# Tuning a nanobody against a Hymenobacter Roadblock/LC7 protein

The starting design was a 121-residue nanobody set against a helix and neighbouring loops and strands of a Roadblock/LC7 domain-containing protein from Hymenobacter.

Target: MSAATSQPEKVIQLIKAELPGLRVVAAIDVASGKCLASYCRPRAPAAEWVAEHHATTVRQQQLALQAWPGRPEQLTDMLIPMRRHLHLLRVARKGEWFVYLAVKADELSLALAREVLRMAMKRAGC

Starting nanobody: QVQLVESGGGLVQAGGSLRLSCAASGYTFSILTMGWFRQAPGKEREGVAAMNFLSGRTLYADSVKGRFTISRDKGKNTVYLQMDSLKPEDTATYYCAAYGYDSDGDLEFQWGQGTQVTVSS

In silico complex, binder last:
Amino acid sequence: MSAATSQPEKVIQLIKAELPGLRVVAAIDVASGKCLASYCRPRAPAAEWVAEHHATTVRQQQLALQAWPGRPEQLTDMLIPMRRHLHLLRVARKGEWFVYLAVKADELSLALAREVLRMAMKRAGC
Amino acid sequence: QVQLVESGGGLVQAGGSLRLSCAASGYTFSILTMGWFRQAPGKEREGVAAMNFLSGRTLYADSVKGRFTISRDKGKNTVYLQMDSLKPEDTATYYCAAYGYDSDGDLEFQWGQGTQVTVSS
């Protein structure tokens, strides 16, 4: 079965086409932190350097949601606006991998970046 | 902003060894990953070795596996690159790099100024 690996590459290409100011985008396995597919601008951080850290963040948030009393919740998005950059990620429907991206904050609104990410993953079937 | 200072470069004969070091200063939050890139004239900068400071995991370019070893001082923001069995194709400017939070709180890559490694035949 190669559906997961073909979906990550499709998502990366869709996002790259829609966000020309993209610094980095990576599809990352939650459990292992391995980068399944990526794109980085020249001189931008290598996706592999950042992937495990963001996977750790996702795993910790998933654990926190599982421990919450009451109804189960599933992580969909994390939005991390910073002074110069927007960092955001969206978890695939089954929760096993996610897409992380970073763009300059002065080139794109958070709402538009989130919508591009959401639509790219929907169009790729994830 | 983090400042990164490399040292230990130089000229060495093929088959020899060098040890690079990189000290990070001015850092107020944890560095997440630290390591080395290199750039030969006319070529793109490429990753050489990196260490995740939280997990201790290391990454190596295939071309240096088994010959280069990245390490750090426990509790310090200093990394070392031990380069053994050097080949002429290892000749490059070696850059220390760190990924982490800068003084403004942004996640950024910081780069050193580079140190030259030249391996003669």
């Amino acid at each position: 079965m190669s559906a997961a690996t073909s979906q990550p590459e499709k998502v990366i290409q869709l996002i790259k086409a829609e966000l020309p100011g993209l610094r980095v985008v990576a599809a990352i396995d939650v459990a292992s932190g391995k980068c399944l597919a990526s794109y980085c601008r020249p001189r931008a951080p290598a996706a592999e350097w950042v992937a495990e850290h963001h996977a750790t963040t996702v795993r910790q948030q998933q654990l926190a949601l599982q421990a919450w009393p009451g109804r189960p919740e599933q992580l969909t998005d994390m939005l991390i606006p910073m002074r110069r950059h927007l960092h955001l990620l969206r978890v695939a429907r089954k929760g096993e991998w996610f897409v992380y991206l970073a763009v300059k904050a002065d080139e794109l609104s958070l709402a538009l970046a989130r919508e591009v990410l959401r639509m790219a993953m929907k169009r790729a079937g994830c | 902003q983090v400042q990164l200072v490399e040292s230990g470069g130089g000229l060495v004969q093929a088959g020899g060894s060098l040890r690079l070091s990189c000290a990070a200063s001015g850092y107020t939050f944890s560095i997440l990953t630290m390591g080395w890139f290199r750039q030969a004239p006319g070529k793109e900068r490429e990753g050489v070795a990196a260490m995740n400071f939280l997990s201790g995991r290391t990454l190596y370019a295939d071309s240096v596996k088994g010959r280069f070893t990245i390490s750090r001082d426990k509790g310090k923001n200093t990394v070392y690159l031990q380069m053994d069995s050097l080949k002429p194709e290892d000749t490059a400017t070696y850059y220390c790099a760190a990924y982490g939070y800068d003084s403004d709180g942004d996640l950024e890559f910081q780069w050193g100024q580079g140190t030259q490694v030249t391996v003669s035949s």

All structures and binding outcomes here were predicted, not measured. Numbering is sequential along each chain and follows no antibody scheme.

The binder's T33, F37, A50, A97 and F109 surrounded W49 on the target helix, while CDR2 met E52. Acidic residues in CDR3 paired with the target's R23, R83 and R84. Each candidate was made from the best design so far, called the template.

## 1. L54Q

L54 in CDR2 rested against the target's H53. The predicted effect of L54Q on binding, judged against the template, was neutral. Glutamine kept that contact, which suggests it did not require a hydrophobic side chain. The template retained leucine.

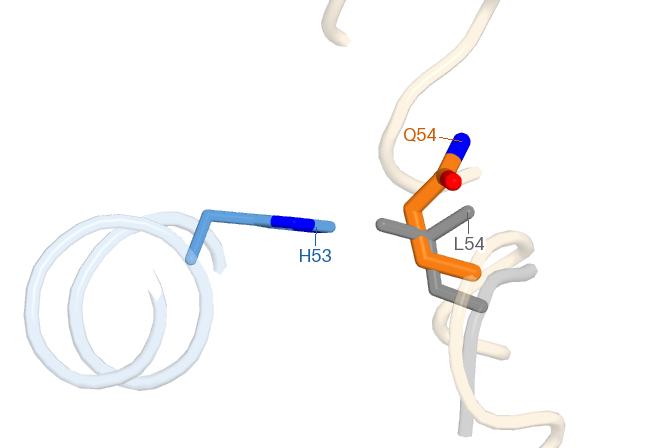
L54Q beside target H53, with the old side chain gray, the new one orange and target residues blue. In every panel, a dashed line is a polar contact in that particular model; the discussion ignores those that don't recur across predictions.

## 2. S55I

S55 in CDR2 only grazed the target's E52. The model suggested that S55I left affinity lower than before. No reliable pose emerged, so crowding by the branched side chain is only a guess. Serine stayed.

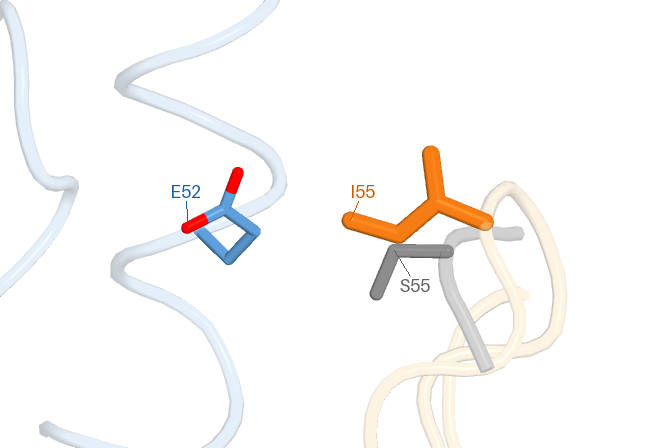
S55I beside target E52.

## 3. E108K

E108 in CDR3 formed salt bridges with the target's R23 and R84 and a hydrogen bond to H85. In the prediction, E108K behaved as a severely compromised binder and was dropped. It could not be placed with confidence, plausibly because lysine brought positive charge up against the arginines.

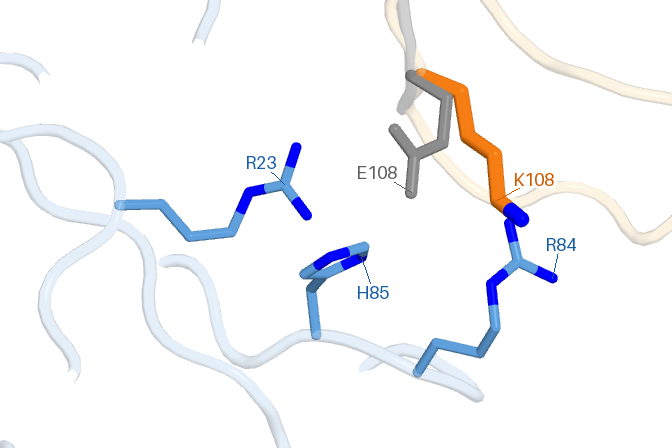
E108K laid onto the template's pose, with target R23, R84 and H85.

## 4. F109P

F109 in CDR3 lay against the target's P45 and W49. The computed verdict on F109P was a badly impaired binder, so it was discarded. There was no dependable pose to inspect, but proline removes the aromatic ring and restricts the backbone, and either could have hurt.

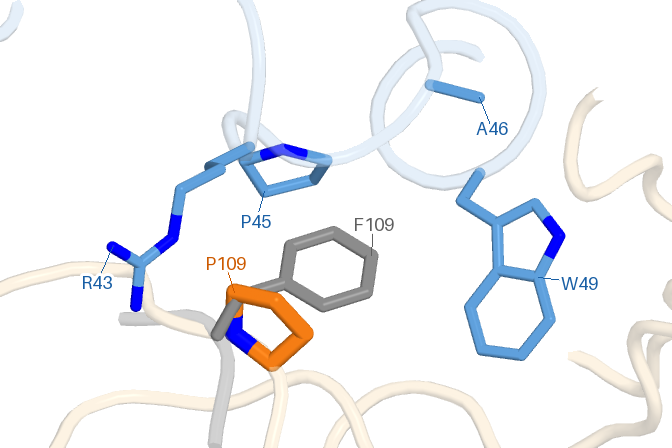
F109P with target R43, P45, A46 and W49.

## 5. F109W

The same phenylalanine, over the target's P45 and W49, became tryptophan. Taken alone, F109W was predicted to bind far more tightly, and it became the template.

The indole kept those contacts and reached the target's V50, probably filling the hydrophobic patch better. Elsewhere, the binder's F37, N52 and L54 gained packing against P45, E52 and T56, respectively. Its L32 and T33 lost their hydrogen bonds to H53, and T33 stopped packing against W49.

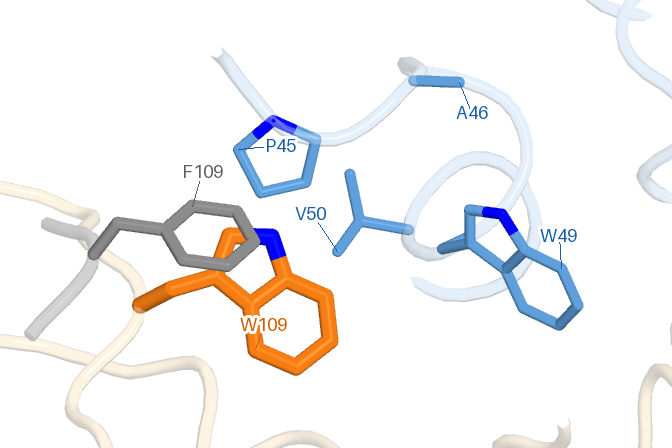
F109W with target P45, A46, W49 and V50.

## 6. L32K

L32 in CDR1 leaned on the target's H53. As a variant of the template, L32K was a stronger predicted binder and was carried forward. Lysine hardly touched H53, but the binder's Y99 gained a hydrogen bond to the target's H54. The benefit may have been indirect, since lysine's own contacts did not explain it.

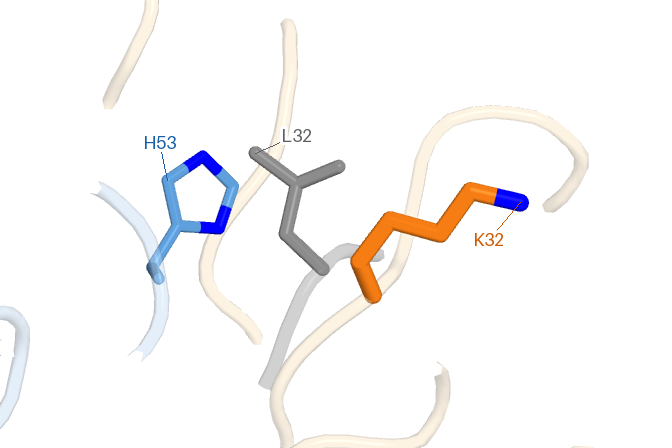
L32K beside target H53.

## 7. S55R

By now, the binder's S55 was hydrogen-bonded to the target's E52. The modelled effect of S55R on binding was a large reduction, and serine stayed.

Arginine made a salt bridge with E52 and touched T56, but sat near the target's positive R59. The binder's R57, L59 and A61 also lost contacts with A31, E48 and W49, respectively. Bulk and repulsion probably outweighed the new ion pair.

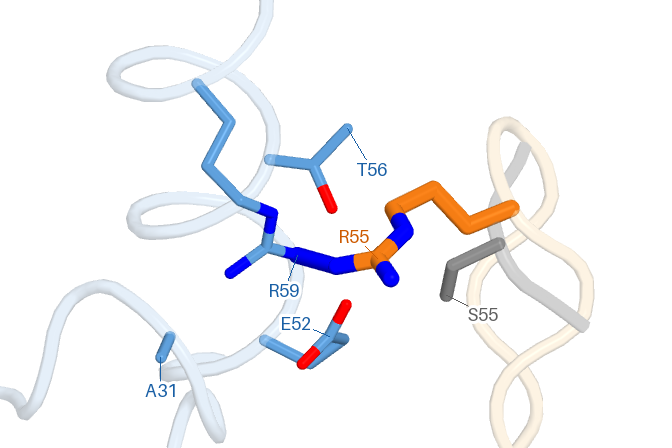
S55R with target A31, E52, T56 and R59.

## 8. S55I

S55I came up again, this time replacing a serine hydrogen-bonded to the target's E52. The model put affinity lower than the template's, and the mutation was not kept. Isoleucine pressed against E52 but had no hydroxyl to offer it. Together with the arginine result, this suggested a site suited to a small polar residue.

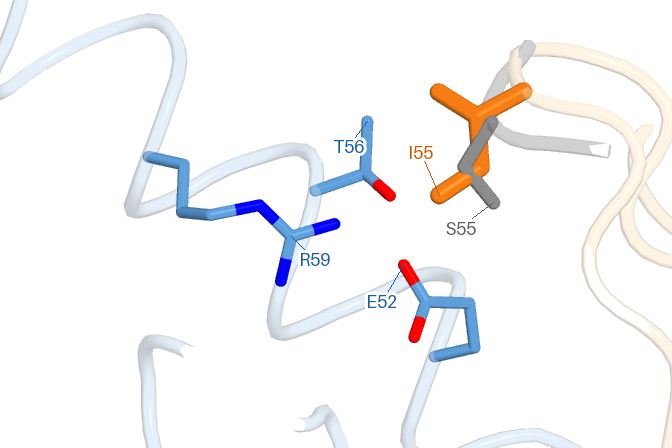
S55I with target E52, T56 and R59.

## 9. Y99M

Y99 in CDR3 sat against the target's V50 and H53 and hydrogen-bonded to H54. Y99M behaved as a compromised binder in the model and was set aside. Methionine preserved the packing but lost the hydrogen bond, a likely cause, although contacts also shifted elsewhere in the interface.

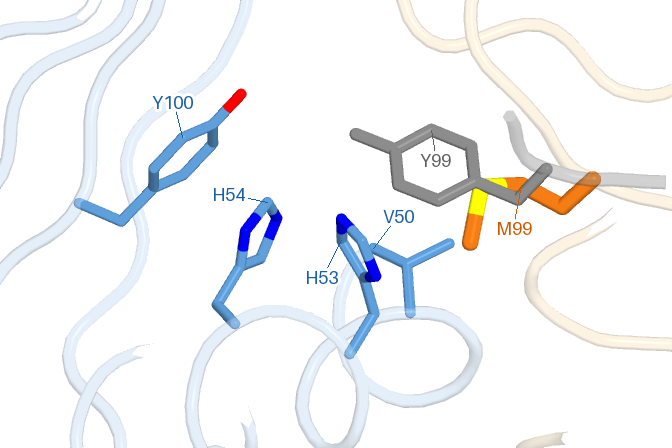
Y99M with target V50, H53, H54 and Y100.

## 10. Y101F and D106L

In CDR3, Y101 touched the target's M82, and D106 lay against R84 and H85. The predicted verdict on Y101F with D106L was an equivalent binder, leaving the template unchanged.

Phenylalanine still met M82, leucine only brushed H85, and the binder's T33 regained its hydrogen bond to H53. Neither the hydroxyl nor the carboxylate seemed essential here, though opposing effects could have cancelled.

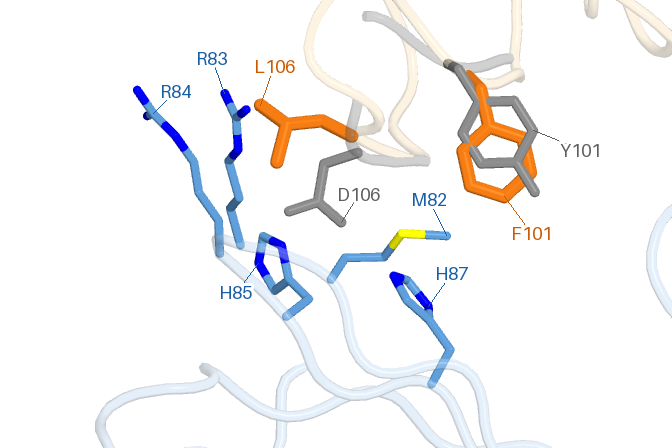
Y101F and D106L with target M82, R83, R84, H85 and H87.

## 11. R57I and Y99Q

R57 in CDR2 packed and formed a salt bridge with the target's E52, and hydrogen-bonded to the backbone of A31 and S32, despite lying near R59. The binder's Y99 engaged V50, H53 and H54. Taken together, R57I and Y99Q were predicted to bind far less tightly, and neither was kept.

No trustworthy pose was found. Losing arginine's polar network or tyrosine's ring could each have mattered, and this candidate could not separate them.

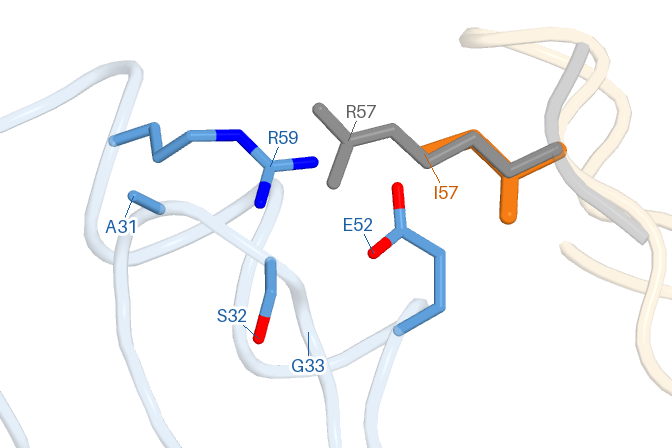
R57I laid onto the template's pose, with target A31, S32, G33, E52 and R59.

## 12. D106V

The binder's D106, lying against the target's R84 and H85, was changed on its own. As a variant of the template, D106V was an equally effective binder in the prediction. Valine kept contact with H85, again suggesting that this template did not depend on the charge. Aspartate remained.

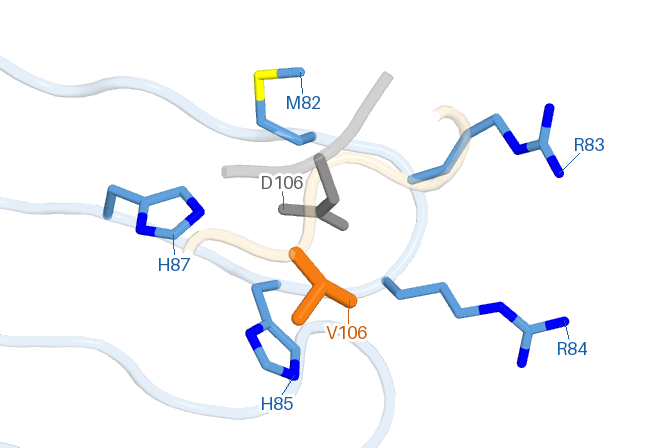
D106V with target M82, R83, R84, H85 and H87.

## 13. W109M

The binder's W109 covered the target's P45, W49 and V50. The computed effect of W109M on binding was a large reduction, so tryptophan stayed. Methionine reached only W49, and the surrounding binder residues rearranged their contacts with it. A slim, flexible chain apparently could not replace a broad ring.

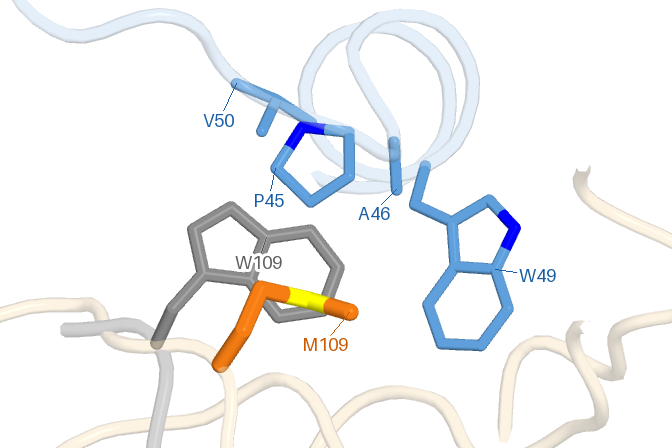
W109M with target P45, A46, W49 and V50.

## 14. Y101V and E108D

The binder's Y101 rested on the target's M82, while E108 now only skimmed R23 and H85. The model suggested that Y101V with E108D left affinity higher than before, and the pair entered the template.

Valine scarcely met M82, but D108 formed salt bridges with R23 and R84. The binder's L107 backbone gained a hydrogen bond to R23, as did T33 to H53, while D104 lost its salt bridge to R83 and D106 its packing against H85. The shorter acid may have fitted the arginines better, but neither mutation was tested alone.

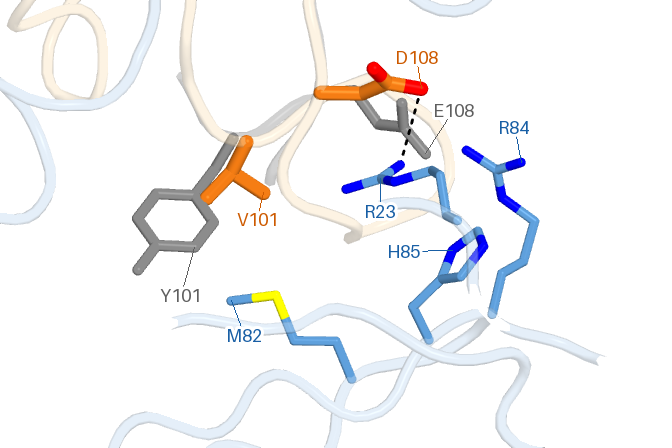
Y101V and E108D with target R23, M82, R84 and H85.

## 15. Y99G

The binder's Y99 now lay against the target's V50, H53 and H54, still hydrogen-bonded to H54. Y99G behaved as a severely compromised binder in the prediction and was dropped. Its placement was uncertain, but removing the side chain presumably left a gap and loosened the loop.

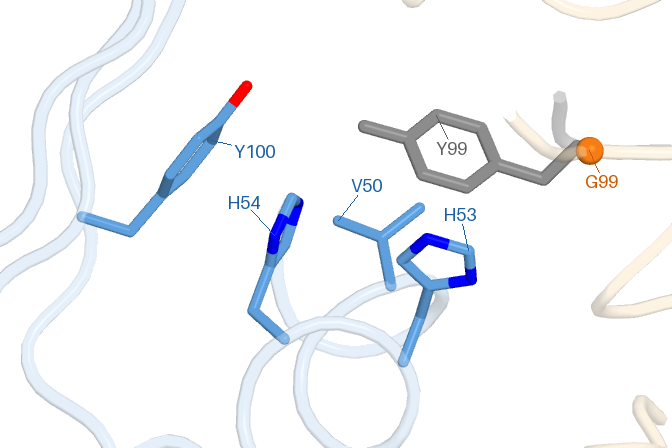
Y99G laid onto the template's pose, with target V50, H53, H54 and Y100.

## 16. Y99W

The same tyrosine, contacting the target's V50, H53 and H54, became tryptophan. The modelled verdict on Y99W was an impaired binder, so tyrosine stayed. Tryptophan kept the packing but, like methionine, made no hydrogen bond to H54. New hydrogen bonds elsewhere apparently did not compensate.

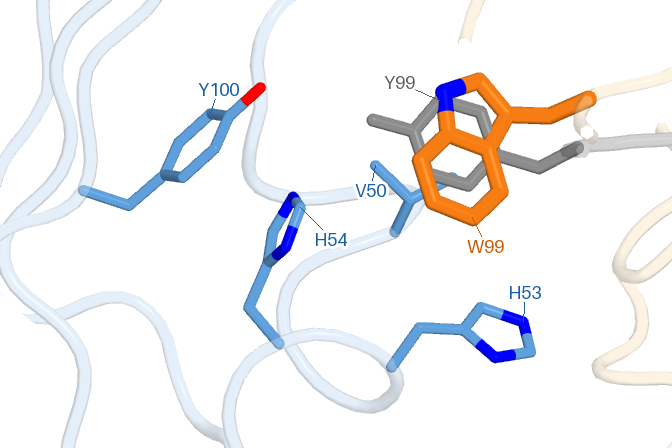
Y99W with target V50, H53, H54 and Y100.

## The final design and what the target wants

The best design was candidate 14, carrying L32K, Y101V, E108D and W109 in place of F109. It was predicted to bind far better than the start, with a confidently modelled interface.

Final nanobody: QVQLVESGGGLVQAGGSLRLSCAASGYTFSIKTMGWFRQAPGKEREGVAAMNFLSGRTLYADSVKGRFTISRDKGKNTVYLQMDSLKPEDTATYYCAAYGVDSDGDLDWQWGQGTQVTVSS

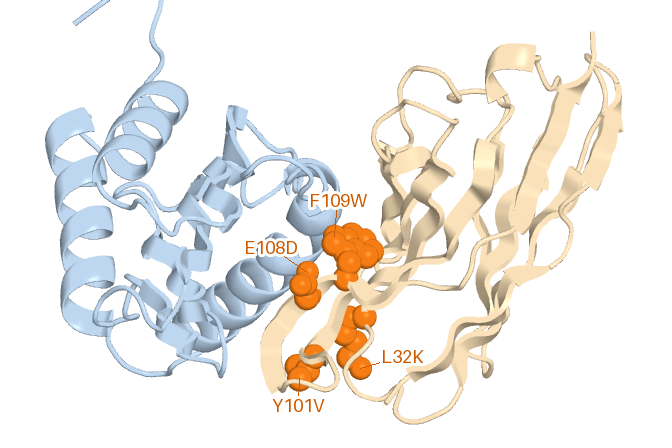
The final complex, with the target pale blue, the binder pale orange and side chains that differ from the start as orange spheres.

Along the target helix, the predictions favored a broad aromatic at binder position 109, with tryptophan covering P45, W49 and V50. They also favored tyrosine at binder position 99, which combined packing with a hydrogen bond to H54. Facing the target's E52, small polar S55 fared best, alongside R57, whose contribution was never isolated.

At the target's R23 and R84, the predictions favored an acid at binder position 108, with aspartate doing best in company with V101. Lysine beat leucine at binder position 32, while positions 54 and 106 tolerated the changes tried. The predictions argued against positive charge at 108, bulk at 55, loss of the ring at 109, and replacing tyrosine at 99, even with a larger aromatic.